The binding site on Vibrio ecotin poses a double chemical problem. Its exposed β-strand edges need backbone hydrogen-bond partners, while the side chains along those strands form a patchwork of hydrophobic and charged groups that a minibinder has to accommodate.

Target sequence: MKSKILFLLMLGAHFNAFSATNYQVNVVVTEPQSTFIFPTFEISSKGKSKTSFVDGCTYLGTLSEPSKNSIQLEATMSCNRDGATSRMEMPVFVLNSEGQSASYDLVENGIVVWKYSVEVKPSLKK

Starting binder: MTVDFFVEIEVIREGNDVFIRMRKLSDAAQERLQRAAALGLDEPEVFPDGRIKFYKKLRATIN

Modelled complex:
């Protein structure tokens, strides 16, 4: 009797682990001569990190929940081009936890010379 | 929705490596830079350790 009750409680604890929210992330970075469309990746909002790679550049994203209804995407973009390595700390996105698209444009003389776009949307739970 | 604001850009070059940071500024710093923007904030600051710091206007779009 007593051992069966404890076993059921431990099973209930395992079900709670499946309630974590995962997000699909789409990232596009546009420069004057190049556009980097990173392959879609999925990441948990529990302070987890994931990478995506295209054309010699790696995007490392970290997703967290700074508040109840918000998700925060922090990232670096590292590129190896012609033997030179660059690493950029990207500006932070704070987005609605239901999912959102957003972008940053660097505008010089009325022209967008750099753009960082993201789309973050909840994954279907399976 | 679109919002313009200033960021601080810091660039450090060490051999073949380039490190770039964009930092969001406080609301008070934003107001100072908005007023100073009419005077041209194009000149980078070069520090003794080789860091280069300058300000650029970003446009944030949220959908």
């Amino acid at each position: 009797m007593k051992s069966k009750i404890l076993f059921l409680l431990m099973l209930g604890a395992h079900f709670n682990a499946f309630s974590a929210t995962n997000y699909q992330v789409n990232v596009v970075v546009t420069e004057p001569q190049s556009t980097f469309i990173f392959p879609t990746f999925e990441i948990s909002s529990k302070g987890k990190s994931k990478t995506s790679f295209v054309d010699g550049c790696t995007y490392l994203g970290t997703l967290s929940e700074p508040s109840k209804n918000s998700i925060q995407l922090e990232a670096t973009m590292s590129c190896n081009r012609d033997g030179a390595t660059s690493r950029m700390e990207m500006p932070v996105f704070v987005l609605n936890s239901e999912g959102q698209s957003a972008s940053y444009d660097l505008v010089e003389n009325g022209i967008v010379v750099w753009k960082y776009s993201v789309e973050v949307k909840p994954s279907l739970k399976k | 929705m679109t919002v313009d604001f200033f960021v601080e850009i810091e660039v450090i070059r060490e051999g073949n490596d380039v490190f770039i940071r964009m930092r969001k500024l406080s609301d008070a710093a934003q107001e100072r830079l908005q007023r100073a923007a009419a005077l041209g904030l194009d000149e980078p600051e070069v520090f003794p350790d080789g860091r280069i710091k300058f300000y650029k206007k970003l446009r944030a779009t949220i959908n």

All structures and binding effects here are computed, with none measured. The binder's strand 2 pairs with target T85, R87 and E89, and its strand 4 with target S101, S103 and D105. Each step mutates the reference, meaning the best binder so far, and its mutations carry forward only if they improve on it.

Step 1 combines F19Y and R59S. F19 rests against target R87, while R59 pairs with the backbone of target D105 and touches V107. Predicted binding is essentially unchanged. Y19 adds a hydrogen bond to target E89, and S59 keeps the pairing but loses V107. These effects may be small, or may cancel.

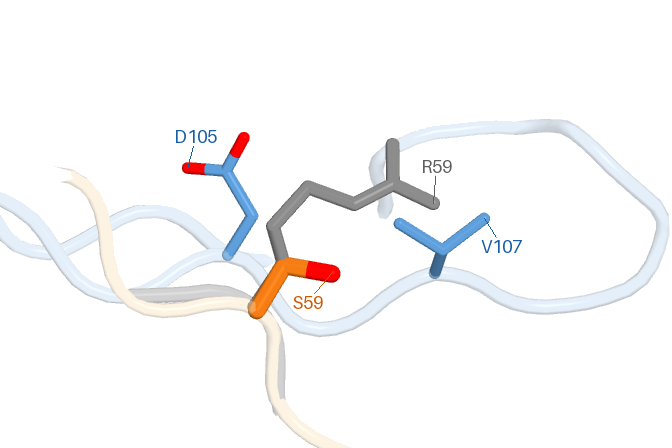
R59S beside target D105 and V107, with the old side chain gray, the new one orange and target residues blue. Throughout, dashed lines are the polar contacts of just the one model drawn; the text follows the consensus of the predictions, so the two can differ.

Step 2 is I20V, at a residue that pairs with target R87 and E89 and leans on M88. The calculation shows no real preference. Valine makes the same contacts, so isoleucine's extra carbon seems dispensable.

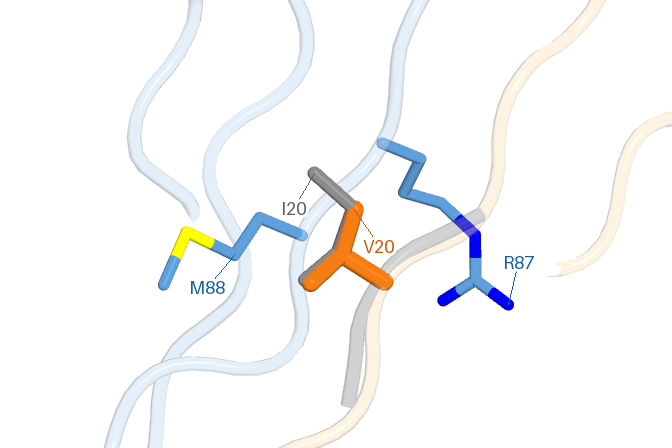
I20V with target R87 and M88.

In step 3, K56Y replaces a lysine that lies against target L106 and forms a salt bridge with E108. Predicted affinity decreases. Tyrosine still reaches L106 but has no positive charge for E108, which probably explains the cost.

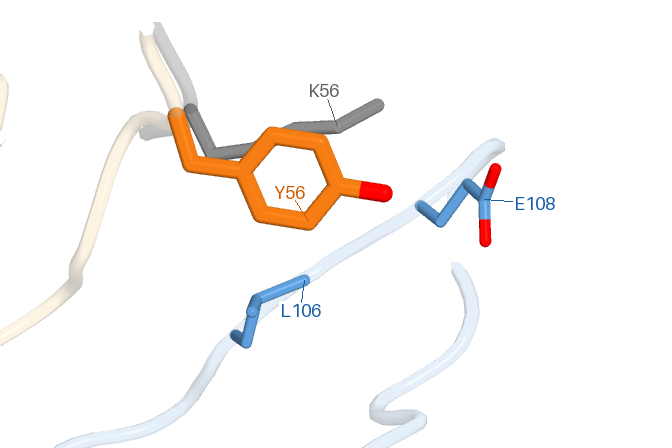
K56Y with target L106 and E108.

Step 4 makes R59H and N63L, whose original residues pair with the backbone of target D105 and S101, respectively. Predicted binding is sharply reduced. No reliable bound arrangement emerges, so contacts cannot explain the drop, and neither mutation can be blamed alone.

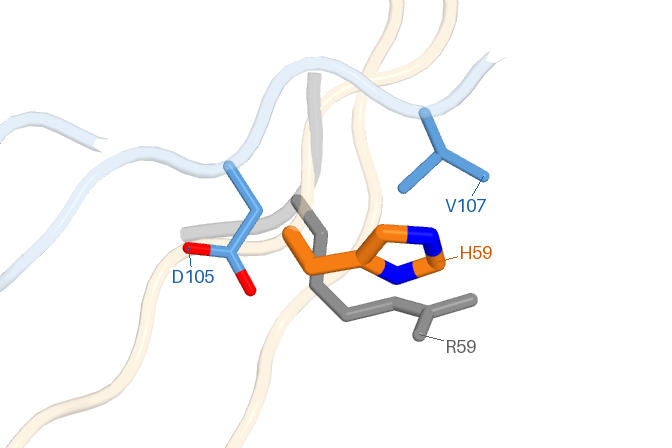
R59H with target D105 and V107.

Step 5 tries V18I and R59K. V18 pairs with target T85 and R87 and touches S86, while R59 sits along target D105 and V107. Predicted affinity holds about level. I18 keeps its contacts, and K59 loses only V107, again suggesting that this contact matters little.

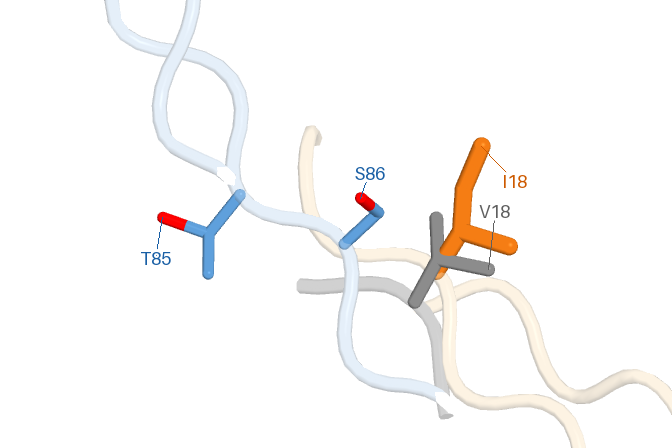
V18I with target T85 and S86.

Step 6 brings I20W, over target M88, together with L58V, where leucine touches target Y104 and L106. The variant is predicted to bind about as well as the reference. Both positions keep their partners, and binder D17 now meets target T85. In this combination at least, both appear to accept a different size of hydrophobic side chain.

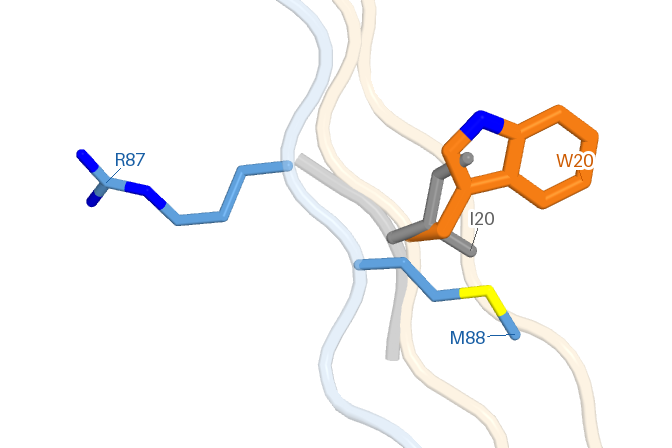
I20W with target R87 and M88.

In step 7, F19D replaces the ring beside target R87, and L58K the leucine on target Y104 and L106. The calculation strongly disfavors the pair and gives no dependable complex. Burying a lysine on that hydrophobic patch is a plausible cause, though L58K is not tested alone.

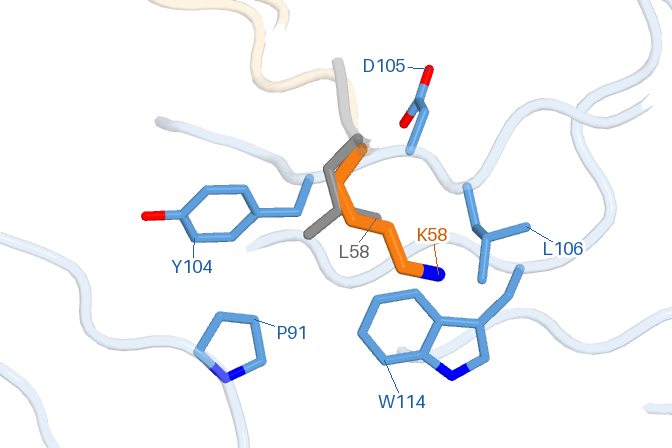
L58K laid onto the reference pose, with target P91, Y104, D105, L106 and W114.

Step 8 is A60L, at an alanine touching target Y104. Predicted binding is improved, and this variant becomes the reference. Leucine keeps Y104 and also reaches target F93, probably filling space beside the rings that a methyl group leaves empty. The gain comes despite the loss of binder R21's salt bridge to target E89.

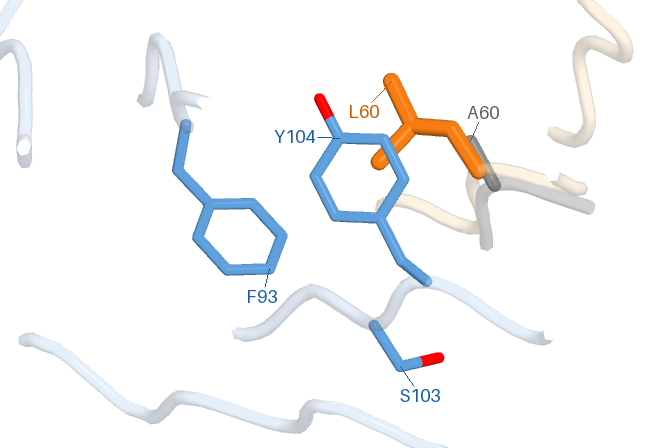
A60L with target F93, S103 and Y104.

Step 9, D17L, changes an aspartate lying against target T85. Predicted affinity stays much the same. Leucine keeps that contact, binder N16 gains backbone pairing with T85, and the R21 salt bridge returns. Extra contacts evidently need not add up to an advantage.

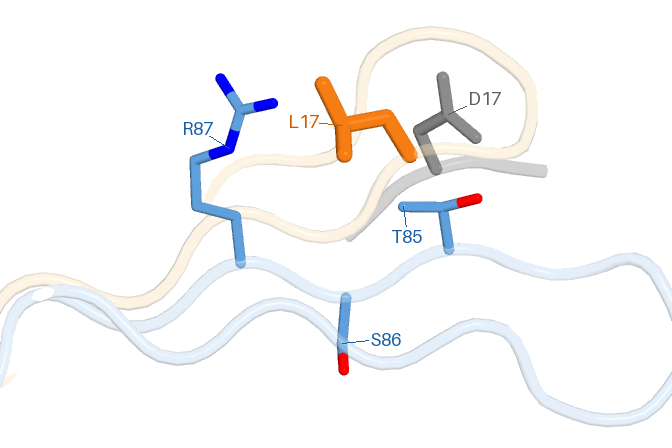
D17L with target T85, S86 and R87.

Step 10 applies L60Y to the leucine on target F93 and Y104. The calculation rates the two about equally, so L60 stays. Tyrosine keeps both rings and adds target A102, which binder I62 now touches too. R21 regains its salt bridge, but binder L58 loses target P91. Leucine may already supply most of the useful bulk.

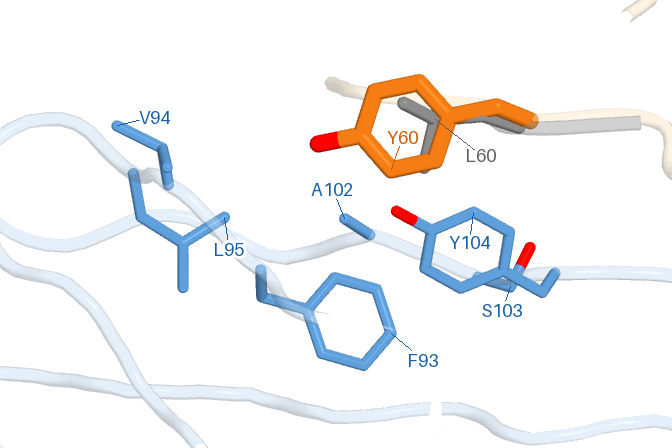
L60Y with target F93, A102, Y104 and their neighbors.

Step 11 couples F19D with M22K. F19 lies on target R87, and M22 on target M88 and P91. This variant is predicted to bind more weakly. D19 forms a salt bridge with R87, while K22 leaves M88, touches target M90 and P91, and hydrogen-bonds to the E89 backbone. Putting a charge among those nonpolar residues may cost more than the new bonds repay.

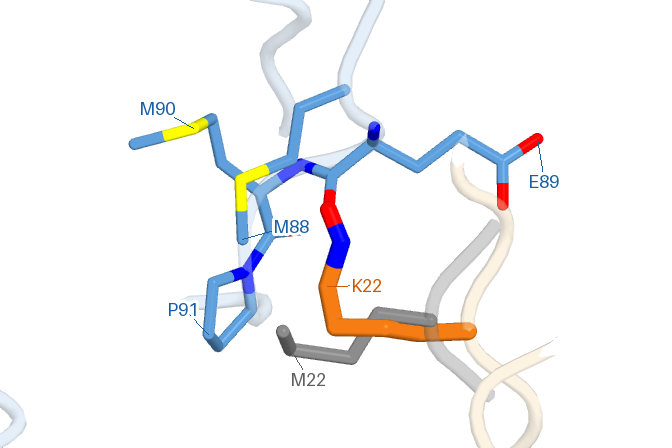
M22K with target M88, E89, M90 and P91.

Step 12 joins F19D, again facing target R87, with K53R, at a lysine with no consistent target partner. Predicted affinity increases, and both mutations enter the reference. D19 makes its salt bridge with R87, R53 still has no lasting contact, and binder M22 slips off target M88. The charge pair is the most visible explanation, but an indirect contribution from R53 cannot be excluded. The result also points toward L58K and M22K as the liabilities in steps 7 and 11.

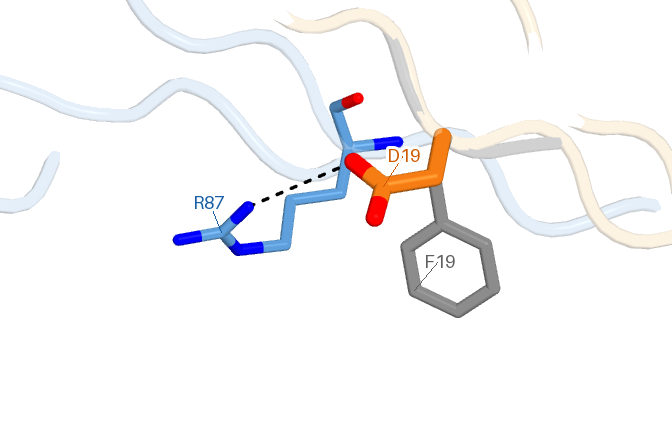
F19D with target R87.

Step 13 tests F5R and N16L. F5 touches target Y104, and the loop residue N16 touches target A84 and pairs with T85. Predicted binding is effectively unchanged. R5 lets go of Y104 and L16 keeps only A84, while binder D17 picks up a hydrogen bond to the T85 backbone. The ring at position 5 therefore looks nonessential.

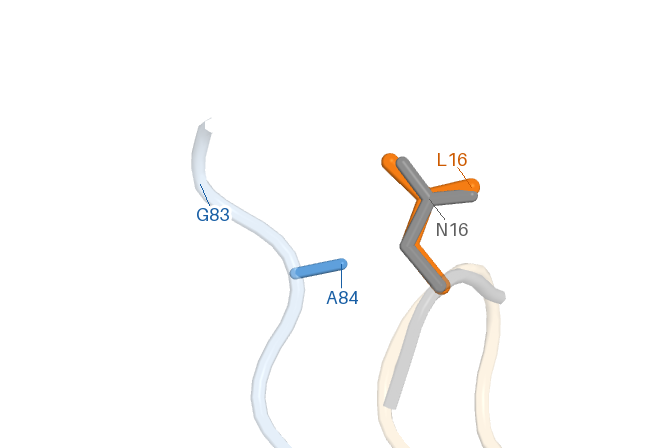
N16L with target G83 and A84.

In step 14, D17I replaces an aspartate that now hydrogen-bonds to target T85. It is neither favored nor disfavored by the calculation. Isoleucine only grazes target T85 and R87. Binder M22 recovers target M88, while N16 and V18 lose their contacts with target A84 and S86. As with D17L, side-chain identity seems to matter little here.

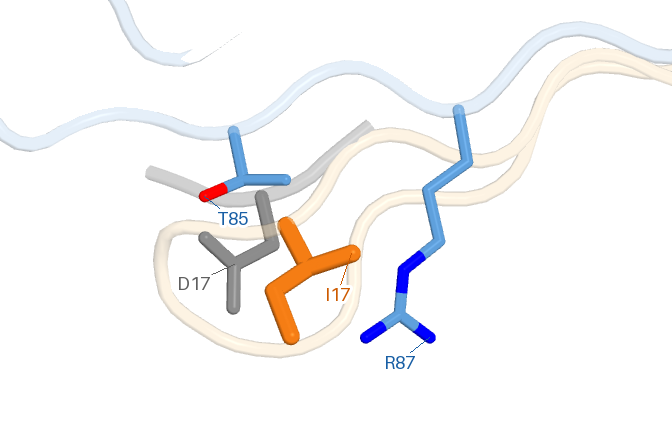
D17I with target T85 and R87.

Step 15 combines F5V and N63T. F5 sits on target Y104, and N63 hydrogen-bonds with target Q100 and pairs with S101. The variant is predicted to bind more tightly and becomes the reference. V5 retains Y104. T63 loses Q100 but keeps the pairing and adds a hydrogen bond to the S101 backbone, and binder R59 gains a salt bridge with target D105. Both new residues are β-branched, which may steady their strands, although their contributions cannot be separated.

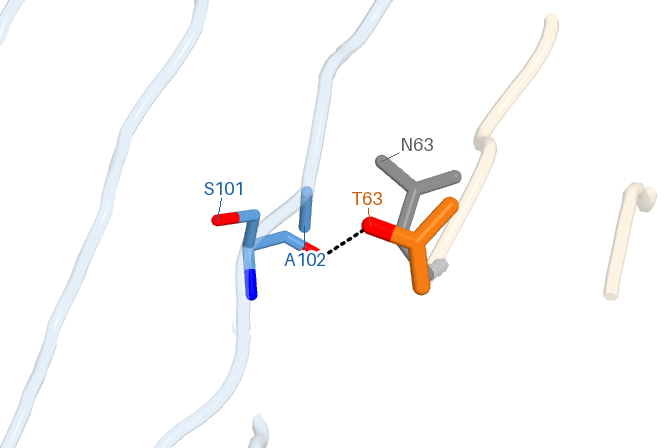
N63T with target S101 and A102.

Step 16 makes V5F and L60A, where V5 touches target Y104 and L60 spans target F93 and Y104. Predicted affinity decreases steeply. Both new residues touch Y104, but the F93 contact and the salt bridge from binder R59 to target D105 disappear. Given step 8, shrinking position 60 probably accounts for part of the loss, and V5F may add to it.

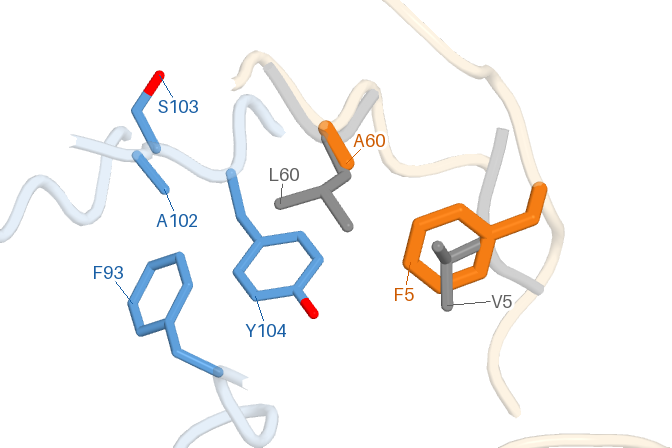
L60A and V5F with target F93, A102, S103 and Y104.

The best design in the series is the one from step 15. It carries F5V, F19D, K53R, A60L and N63T, has a confidently modelled interface, and is strongly favored over the start by the calculation.

Final binder: MTVDVFVEIEVIREGNDVDIRMRKLSDAAQERLQRAAALGLDEPEVFPDGRIRFYKKLRLTIT

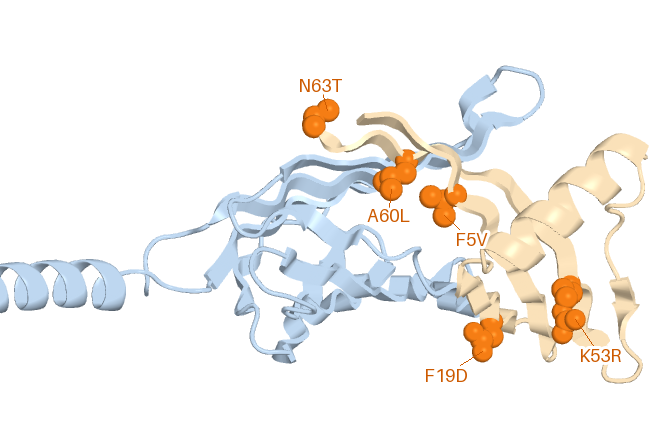
The final complex, with the target pale blue, the binder pale orange and side chains that differ from the start as orange spheres.

For this target, the predictions favor a binder that pairs with both strand edges, through positions 18 and 20 on one side and 59, 61 and 63 on the other, and covers the surface between them with hydrophobic side chains. The clearest preference is at binder position 60, where leucine or tyrosine reaches target F93 as well as Y104. Binder positions 20, 22 and 58 are best kept nonpolar, with some freedom of size at 20 and 58.

Around that core, the calculation favors complementary charges: binder K56 opposite target E108 and, with less certainty, binder D19 opposite target R87. Valine at 5 and threonine at 63 are favored together, while position 17 is permissive. The predictions argue against alanine at 60, removing the charge at 56, combining H59 with L63, and probably placing lysine at 22 or 58, where it would face the target's hydrophobic patch.